The target, an ArsR-type helix-turn-helix protein from the Bacteroidota/Chlorobiota group: MNSDKILFKLHAEVCNSMGHPIRLETVHLLKEAELSFSEIAELIGVGKSTLARHLSLMVSNGIIIQRKEGVNVYYKIASPKITTACALMREVLIERLKSNIDIIPNVD

The starting design, an 84-residue minibinder: DNEALSEYMKKAFKMLNQHGLSEDSPVYQAAIDLAEVIDNPDSSLDDVRAAFDNLKDAMAEYGVDSEEAKSVVELFEEYFEENA

Modelled complex:
């Protein structure tokens, strides 16, 4: 496997670590703030053991960072480039939805 | 609402990720099933134990036996002993 193919594989792994509704919502929540595990679980409305899977994967792939402050553990986005990338992908989705009137939800 | 079990699941998923296991692997799927059982308020301790036994069996079958893996198993086994 040459170096270009290895890079595409690693790149895909990073993209896959963001490719889930819970993980995208986590990125959104962490855009402006550091949050604890329990705060993220409460805000998203998911079970703590389920969230453990998603945050562990995001940490493992360098999307978010754990930070200890005394007995408290907080999570933050590893780079603002991540939130920018997610925002751009969301814009592409919105443009596609607007050009296909049959699938655009009626939102106020 | 089990803080101990959710903390053990954090360690479990961290350990699985360190083994390079994908979410599609049988071991990882058993861990996902266990997390769902733990989060389900209708689950009994027996339901949690059964899902954990499935994870432990998958780990043995697929050679997940590092010190980190043994540590995670030990946490769950101690929990079940204390709450039997």

The site is mostly helical, running along the target's K48 to S60, with F37, loop residue G47 and strand residues Q66, K68 and Y75 alongside. The binder meets it mainly with its first two helices. All structures and binding effects here are computational predictions, not measurements. Each design edits the parent, meaning the best binder so far, and is compared with it.

## Design 1: E3N and F13L

Do E3N and F13L help or harm binding?

Result: They harm predicted binding badly.

In the parent's first helix, E3 forms a salt bridge with the target's K48, and F13 packs against the target's A52 and R53. Asparagine drops the charge and leucine drops the aromatic ring. Either loss could matter, but the variant has no reliable pose to inspect.

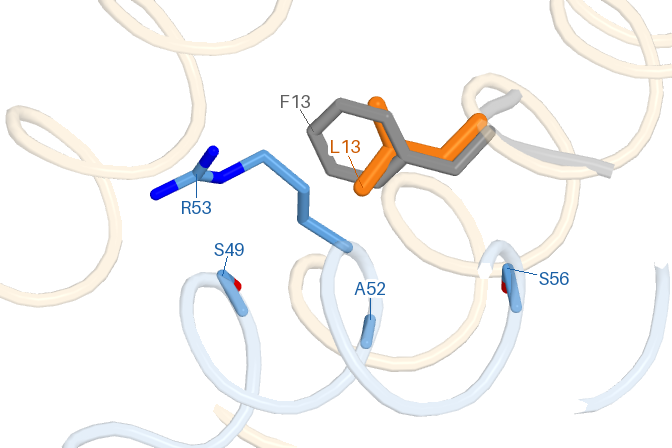
F13L laid onto the parent's pose near target S49, A52, R53 and S56, with the old side chain gray, the new one orange and target residues blue. Each close-up shows one of several predicted models, with close polar atoms joined by dashes; only those that persist from model to model count as bonds in the text.

## Design 2: E3A and F13W

How do E3A and F13W rate: helpful, hurtful or neutral?

Result: They are predicted to hurt a great deal.

The model cannot place this binder confidently. Alanine has no way to pair with the target's K48, and tryptophan, though aromatic, may be too bulky for the space F13 fills.

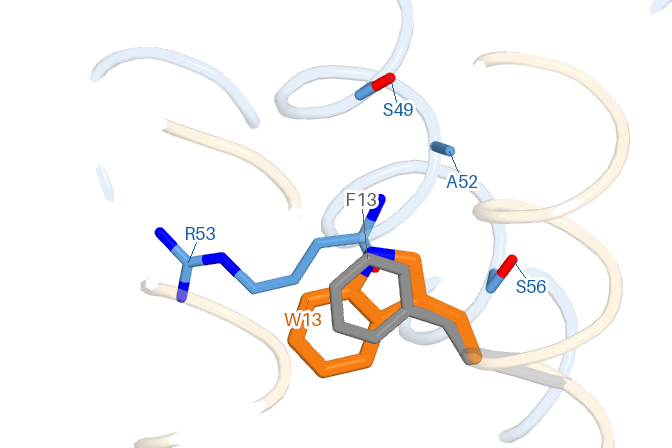
F13W on the parent's pose, beside target S49, A52, R53 and S56.

## Design 3: E3D and N40D

What impact do E3D and N40D have on binding strength?

Result: Predicted binding strength decreases sharply.

Aspartate keeps the charge at position 3 with a shorter reach. Binder N40, in a loop, has no steady target contact, though N40D adds an acid right beside the binder's D39. No dependable pose emerges, and the contacts don't reveal why.

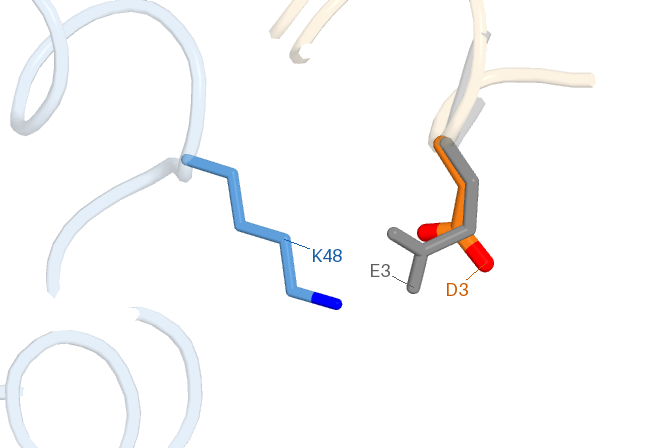
E3D on the parent's pose, with target K48.

## Design 4: F13E and I38Y

Are F13E and I38Y a help or a harm?

Result: A serious harm, by prediction.

Glutamate might in principle pair with the target's R53, but it gives up the ring's flat packing surface. On the second helix, tyrosine is much larger than I38, which rests against the target's S49. The complex becomes too uncertain to separate these effects.

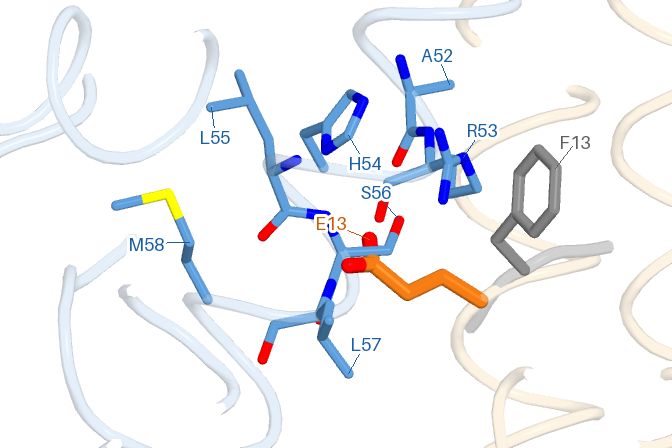
F13E on the parent's pose, facing target residues A52 through M58.

## Design 5: E3D and K14M

Would you rate E3D with K14M as helpful, hurtful or neutral?

Result: Helpful, in the prediction.

D3 keeps the salt bridge to the target's K48. Where K14 only grazes the target's S56, M14 packs against both S56 and V59, and binder N17 gains a hydrogen bond to target S60. A flexible, nonpolar side chain plausibly suits the valine better than a charged one. Since E3D also appears in design 3, either N40D does the damage there or M14 compensates here. This design becomes the parent.

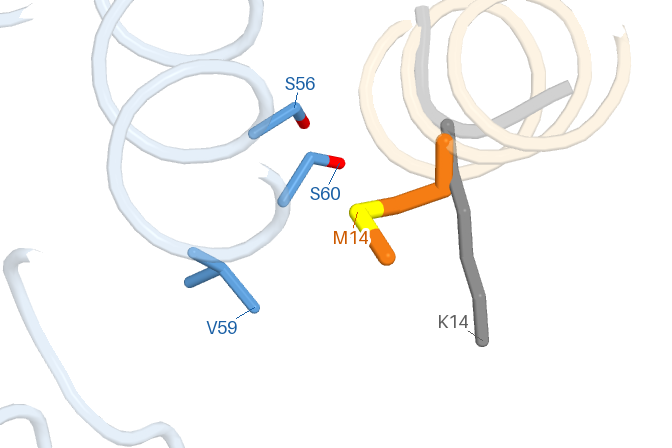
K14M beside target S56, V59 and S60.

## Design 6: I38L and D39E

What happens to binding strength with I38L and D39E?

Result: It is predicted to fall steeply.

Both edits look conservative, yet no convincing pose survives. The parent's D39 hydrogen bonds to the backbone of the target's S49 and T50 and to the T50 side chain. An extra carbon could disturb that geometry, while leucine reshapes the neighboring contact with S49.

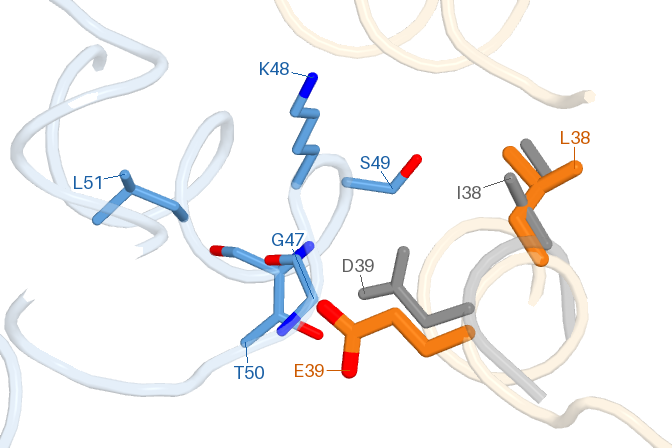
D39E and I38L on the parent's pose, near target G47 through L51.

## Design 7: V48I and E67P

Do V48I and E67P help or harm?

Result: Neither, really, as far as the prediction goes.

These positions lie in the binder's third and fourth helices and have no steady contact with the target before or after. Even proline, often disruptive in a helix, seems tolerated. The parent stays.

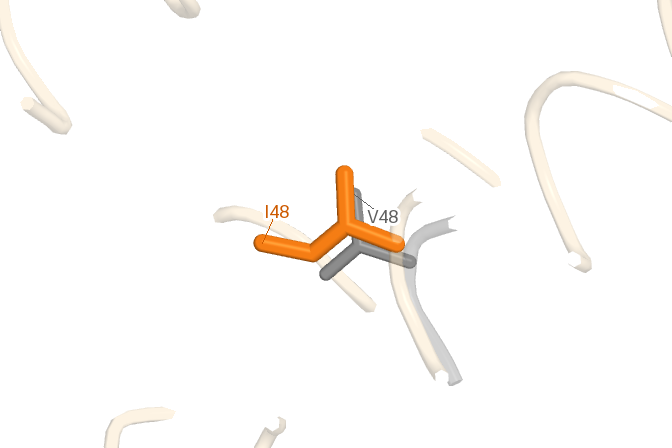
V48I, with no target residue close enough to draw.

## Design 8: M9T and E23H

Where do M9T and E23H land: helpful, hurtful or neutral?

Result: Very hurtful to modelled binding.

The parent's M9 packs on the target's S49, and its loop residue E23 forms a salt bridge with the target's R53. Threonine is shorter and less comfortable in a helix, and histidine lacks the negative charge. With the pose unresolved, both remain suspects.

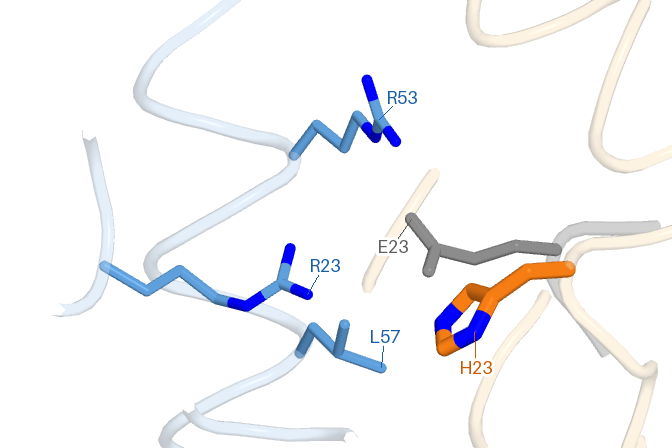
E23H on the parent's pose, near target R23, R53 and L57.

## Design 9: N17T and A35K

How do N17T and A35K affect binding strength?

Result: Expected binding strength drops a long way.

Binder N17 hydrogen bonds to the target's S60 and the backbone of S56, which a shorter threonine may not reach. Binder A35 sits against target S49, where lysine could crowd the interface and bring positive charge near K48. These are inferences, as the model finds no trustworthy pose.

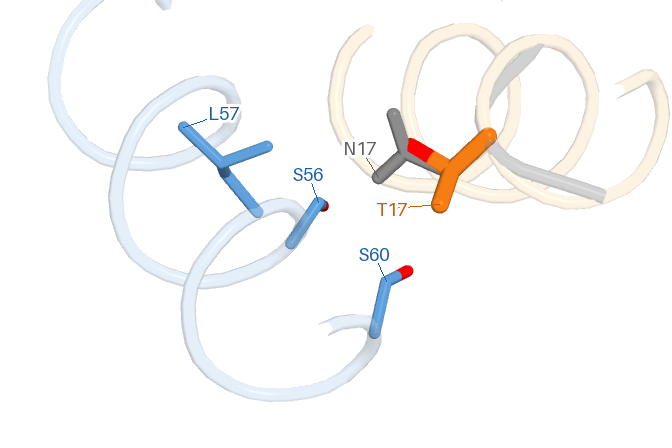
N17T on the parent's pose, with target S56, L57 and S60.

## Design 10: L55F and E81A

Is binding helped or harmed by L55F and E81A?

Result: Helped, according to the model.

Neither binder position, in the third and fourth helices respectively, makes steady contact with the target in either form. The contacts don't explain the gain, although a change in the binder's own packing is possible. Both edits carry forward into the new parent.

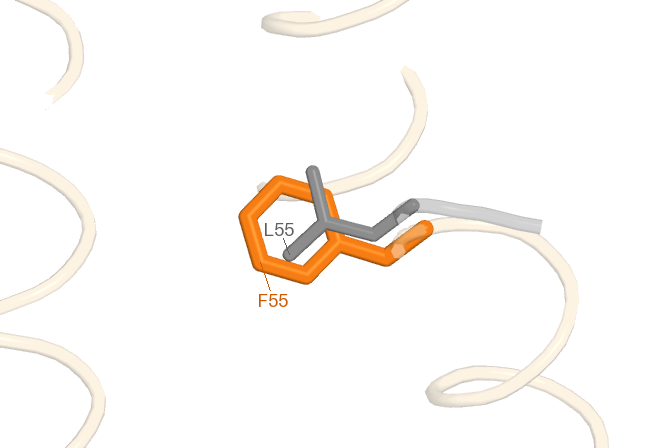
The binder's L55F, with no target residue within drawing range.

## Design 11: K10M and V64I

What rating do K10M and V64I earn: helpful, hurtful or neutral?

Result: They are predicted to help.

K10 packs on the target's F37 and A52. M10 gives up F37, keeps A52 and adds the target's L55 and S56, a largely nonpolar patch that probably suits methionine. Binder N17 gains a hydrogen bond to the S56 side chain, and E23 now packs on target L57. Loop position 64 stays out of the interface, though an indirect contribution is possible. This is the new parent.

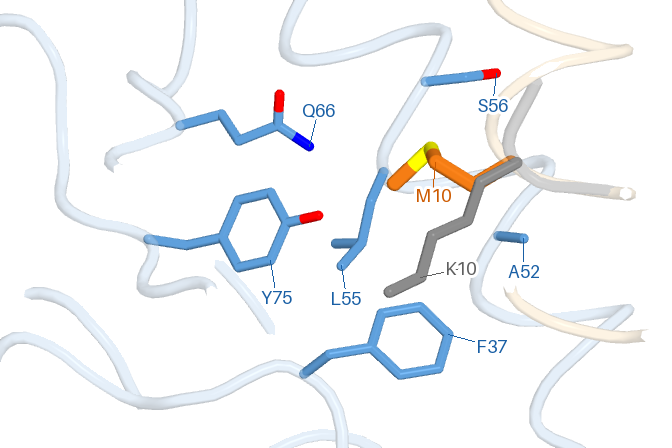
K10M among target F37, A52, L55, S56, Q66 and Y75.

## Design 12: D1P and D39I

What do D1P and D39I do to binding strength?

Result: Computed binding strength decreases greatly.

The binder no longer has a well-defined position. D1 has no steady target contact, so suspicion falls on D39I. In this parent, D39 hydrogen bonds to the target's backbone from K48 to T50 and to the S49 and T50 side chains. Isoleucine's side chain can do none of that.

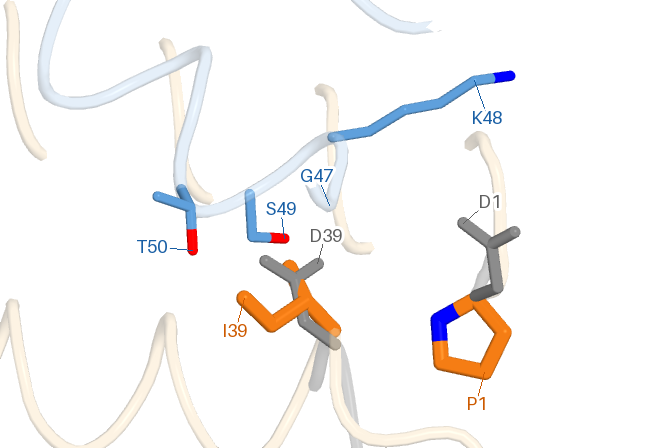
D39I and D1P on the parent's pose, with target G47 through T50.

## Design 13: S6A and D39E

Do S6A and D39E help the binder or harm it?

Result: They harm its predicted binding.

A6 packs on the target's K48 just as S6 does. E39 hydrogen bonds to the target's backbone from G47 to S49 and to the S49 side chain, but loses T50. Binder M9 also loses target S49, while Y28 picks up target R53. The longer acid appears to shift the network away from T50, which may be the cost.

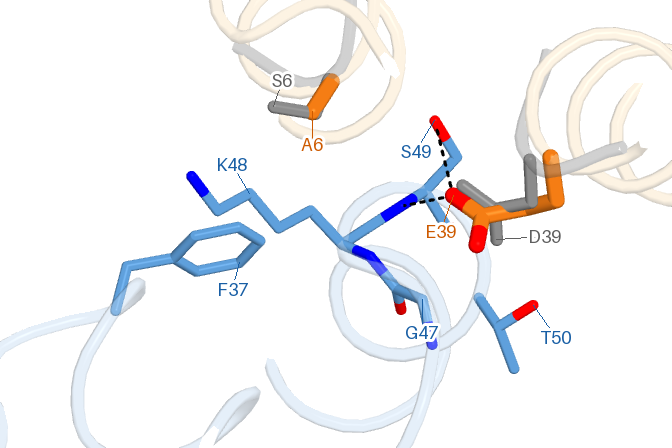
D39E and S6A near target F37 and G47 through T50.

## Design 14: S6D and A35R

Are S6D and A35R helpful, hurtful or neutral?

Result: Strongly hurtful, by prediction.

New contacts do form. D6 makes a salt bridge with the target's K48 and packs on F37, and R35 touches K48 as well as S49. Binder E7 pairs with target K68, and M14 reaches target Q66. But D3 loses its bridge to K48, M9 leaves S49, and E23 leaves L57. D6 may compete with D3, or the bulky arginine may push the binder out of position.

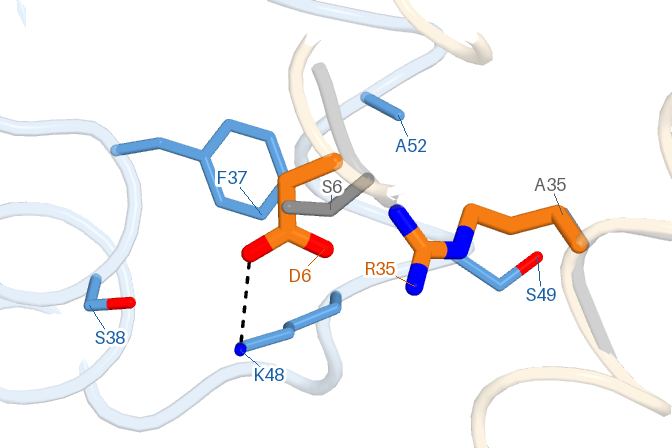
S6D and A35R near target F37, S38, K48, S49 and A52, with the parent laid onto the new pose.

## Design 15: M10L and M14D

How does binding strength respond to M10L and M14D?

Result: It decreases in the model.

L10 keeps the target's A52 and finds V73, but loses L55 and S56. D14 trades packing on target S56 and V59 for hydrogen bonds to S56. Elsewhere, binder S6 gains a hydrogen bond to S49 and Y28 packs on R53, while N17 loses its bond to S60. The new contacts seem a poor exchange for the methionines' packing.

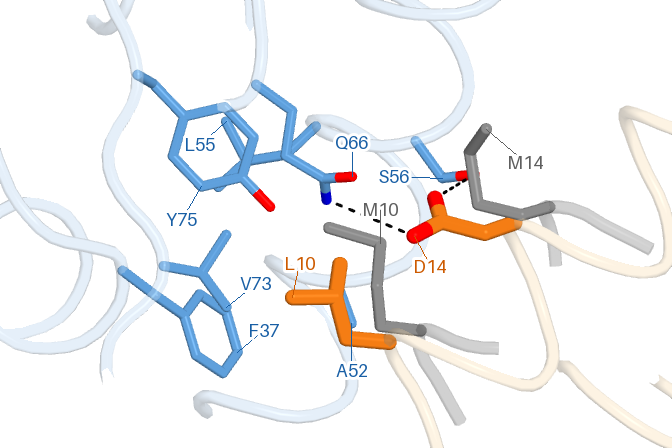
M10L and M14D near target F37, A52, L55, S56, Q66, V73 and Y75.

## Design 16: M14Y and Y28L

Will M14Y and Y28L help or harm?

Result: They are predicted to do considerable harm.

Y14 keeps the packing on target S56 and V59 and adds a hydrogen bond to Q66. Y28, on the second helix, only brushes the target's S56 and L57, and L28 makes no steady contact. Meanwhile M10 loses target L55, and E23 loses both L57 and its salt bridge with R53. Y28 may support the E23 loop, or the larger Y14 may shift the binder.

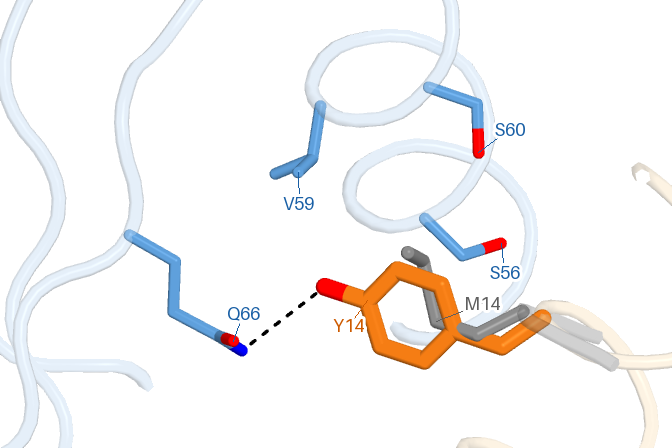
M14Y beside target S56, V59, S60 and Q66.

## What this target wants

The best binder is design 11, carrying E3D, K10M, K14M, L55F, V64I and E81A. Its modelled interface is confident, and its predicted binding is far better than the starting design's.

Its sequence: DNDALSEYMMKAFMMLNQHGLSEDSPVYQAAIDLAEVIDNPDSSLDDVRAAFDNFKDAMAEYGIDSEEAKSVVELFEEYFAENA

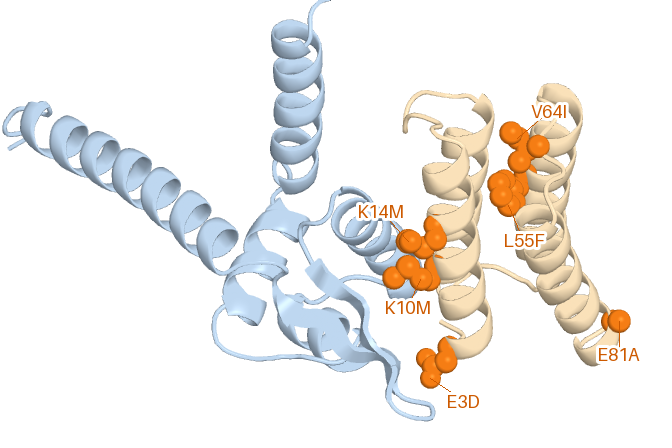
The final complex, with the target pale blue, the binder pale orange and the side chains that differ from the start as orange spheres.

Because edits come in pairs, single-position preferences are inferences. The predictions favor a nonpolar center on the binder's first helix: methionine at 10 against target A52, L55 and S56, methionine at 14 against S56 and V59, and phenylalanine at 13 against A52 and R53.

Around that center, they favor well-placed polar groups: aspartate at 39 for target K48 to T50, asparagine at 17 for S56 and S60, an acid at 3 for K48, and glutamate at 23 for R53. Target S49 is best served by the binder's existing M9, A35 and I38.

The predictions disfavor designs that lengthen or remove the acid at 39, replace F13 or Y28, put a long basic side chain at 35, or add an acid at 6 or 14. Above all, they disfavor gaining new contacts at the expense of this established network.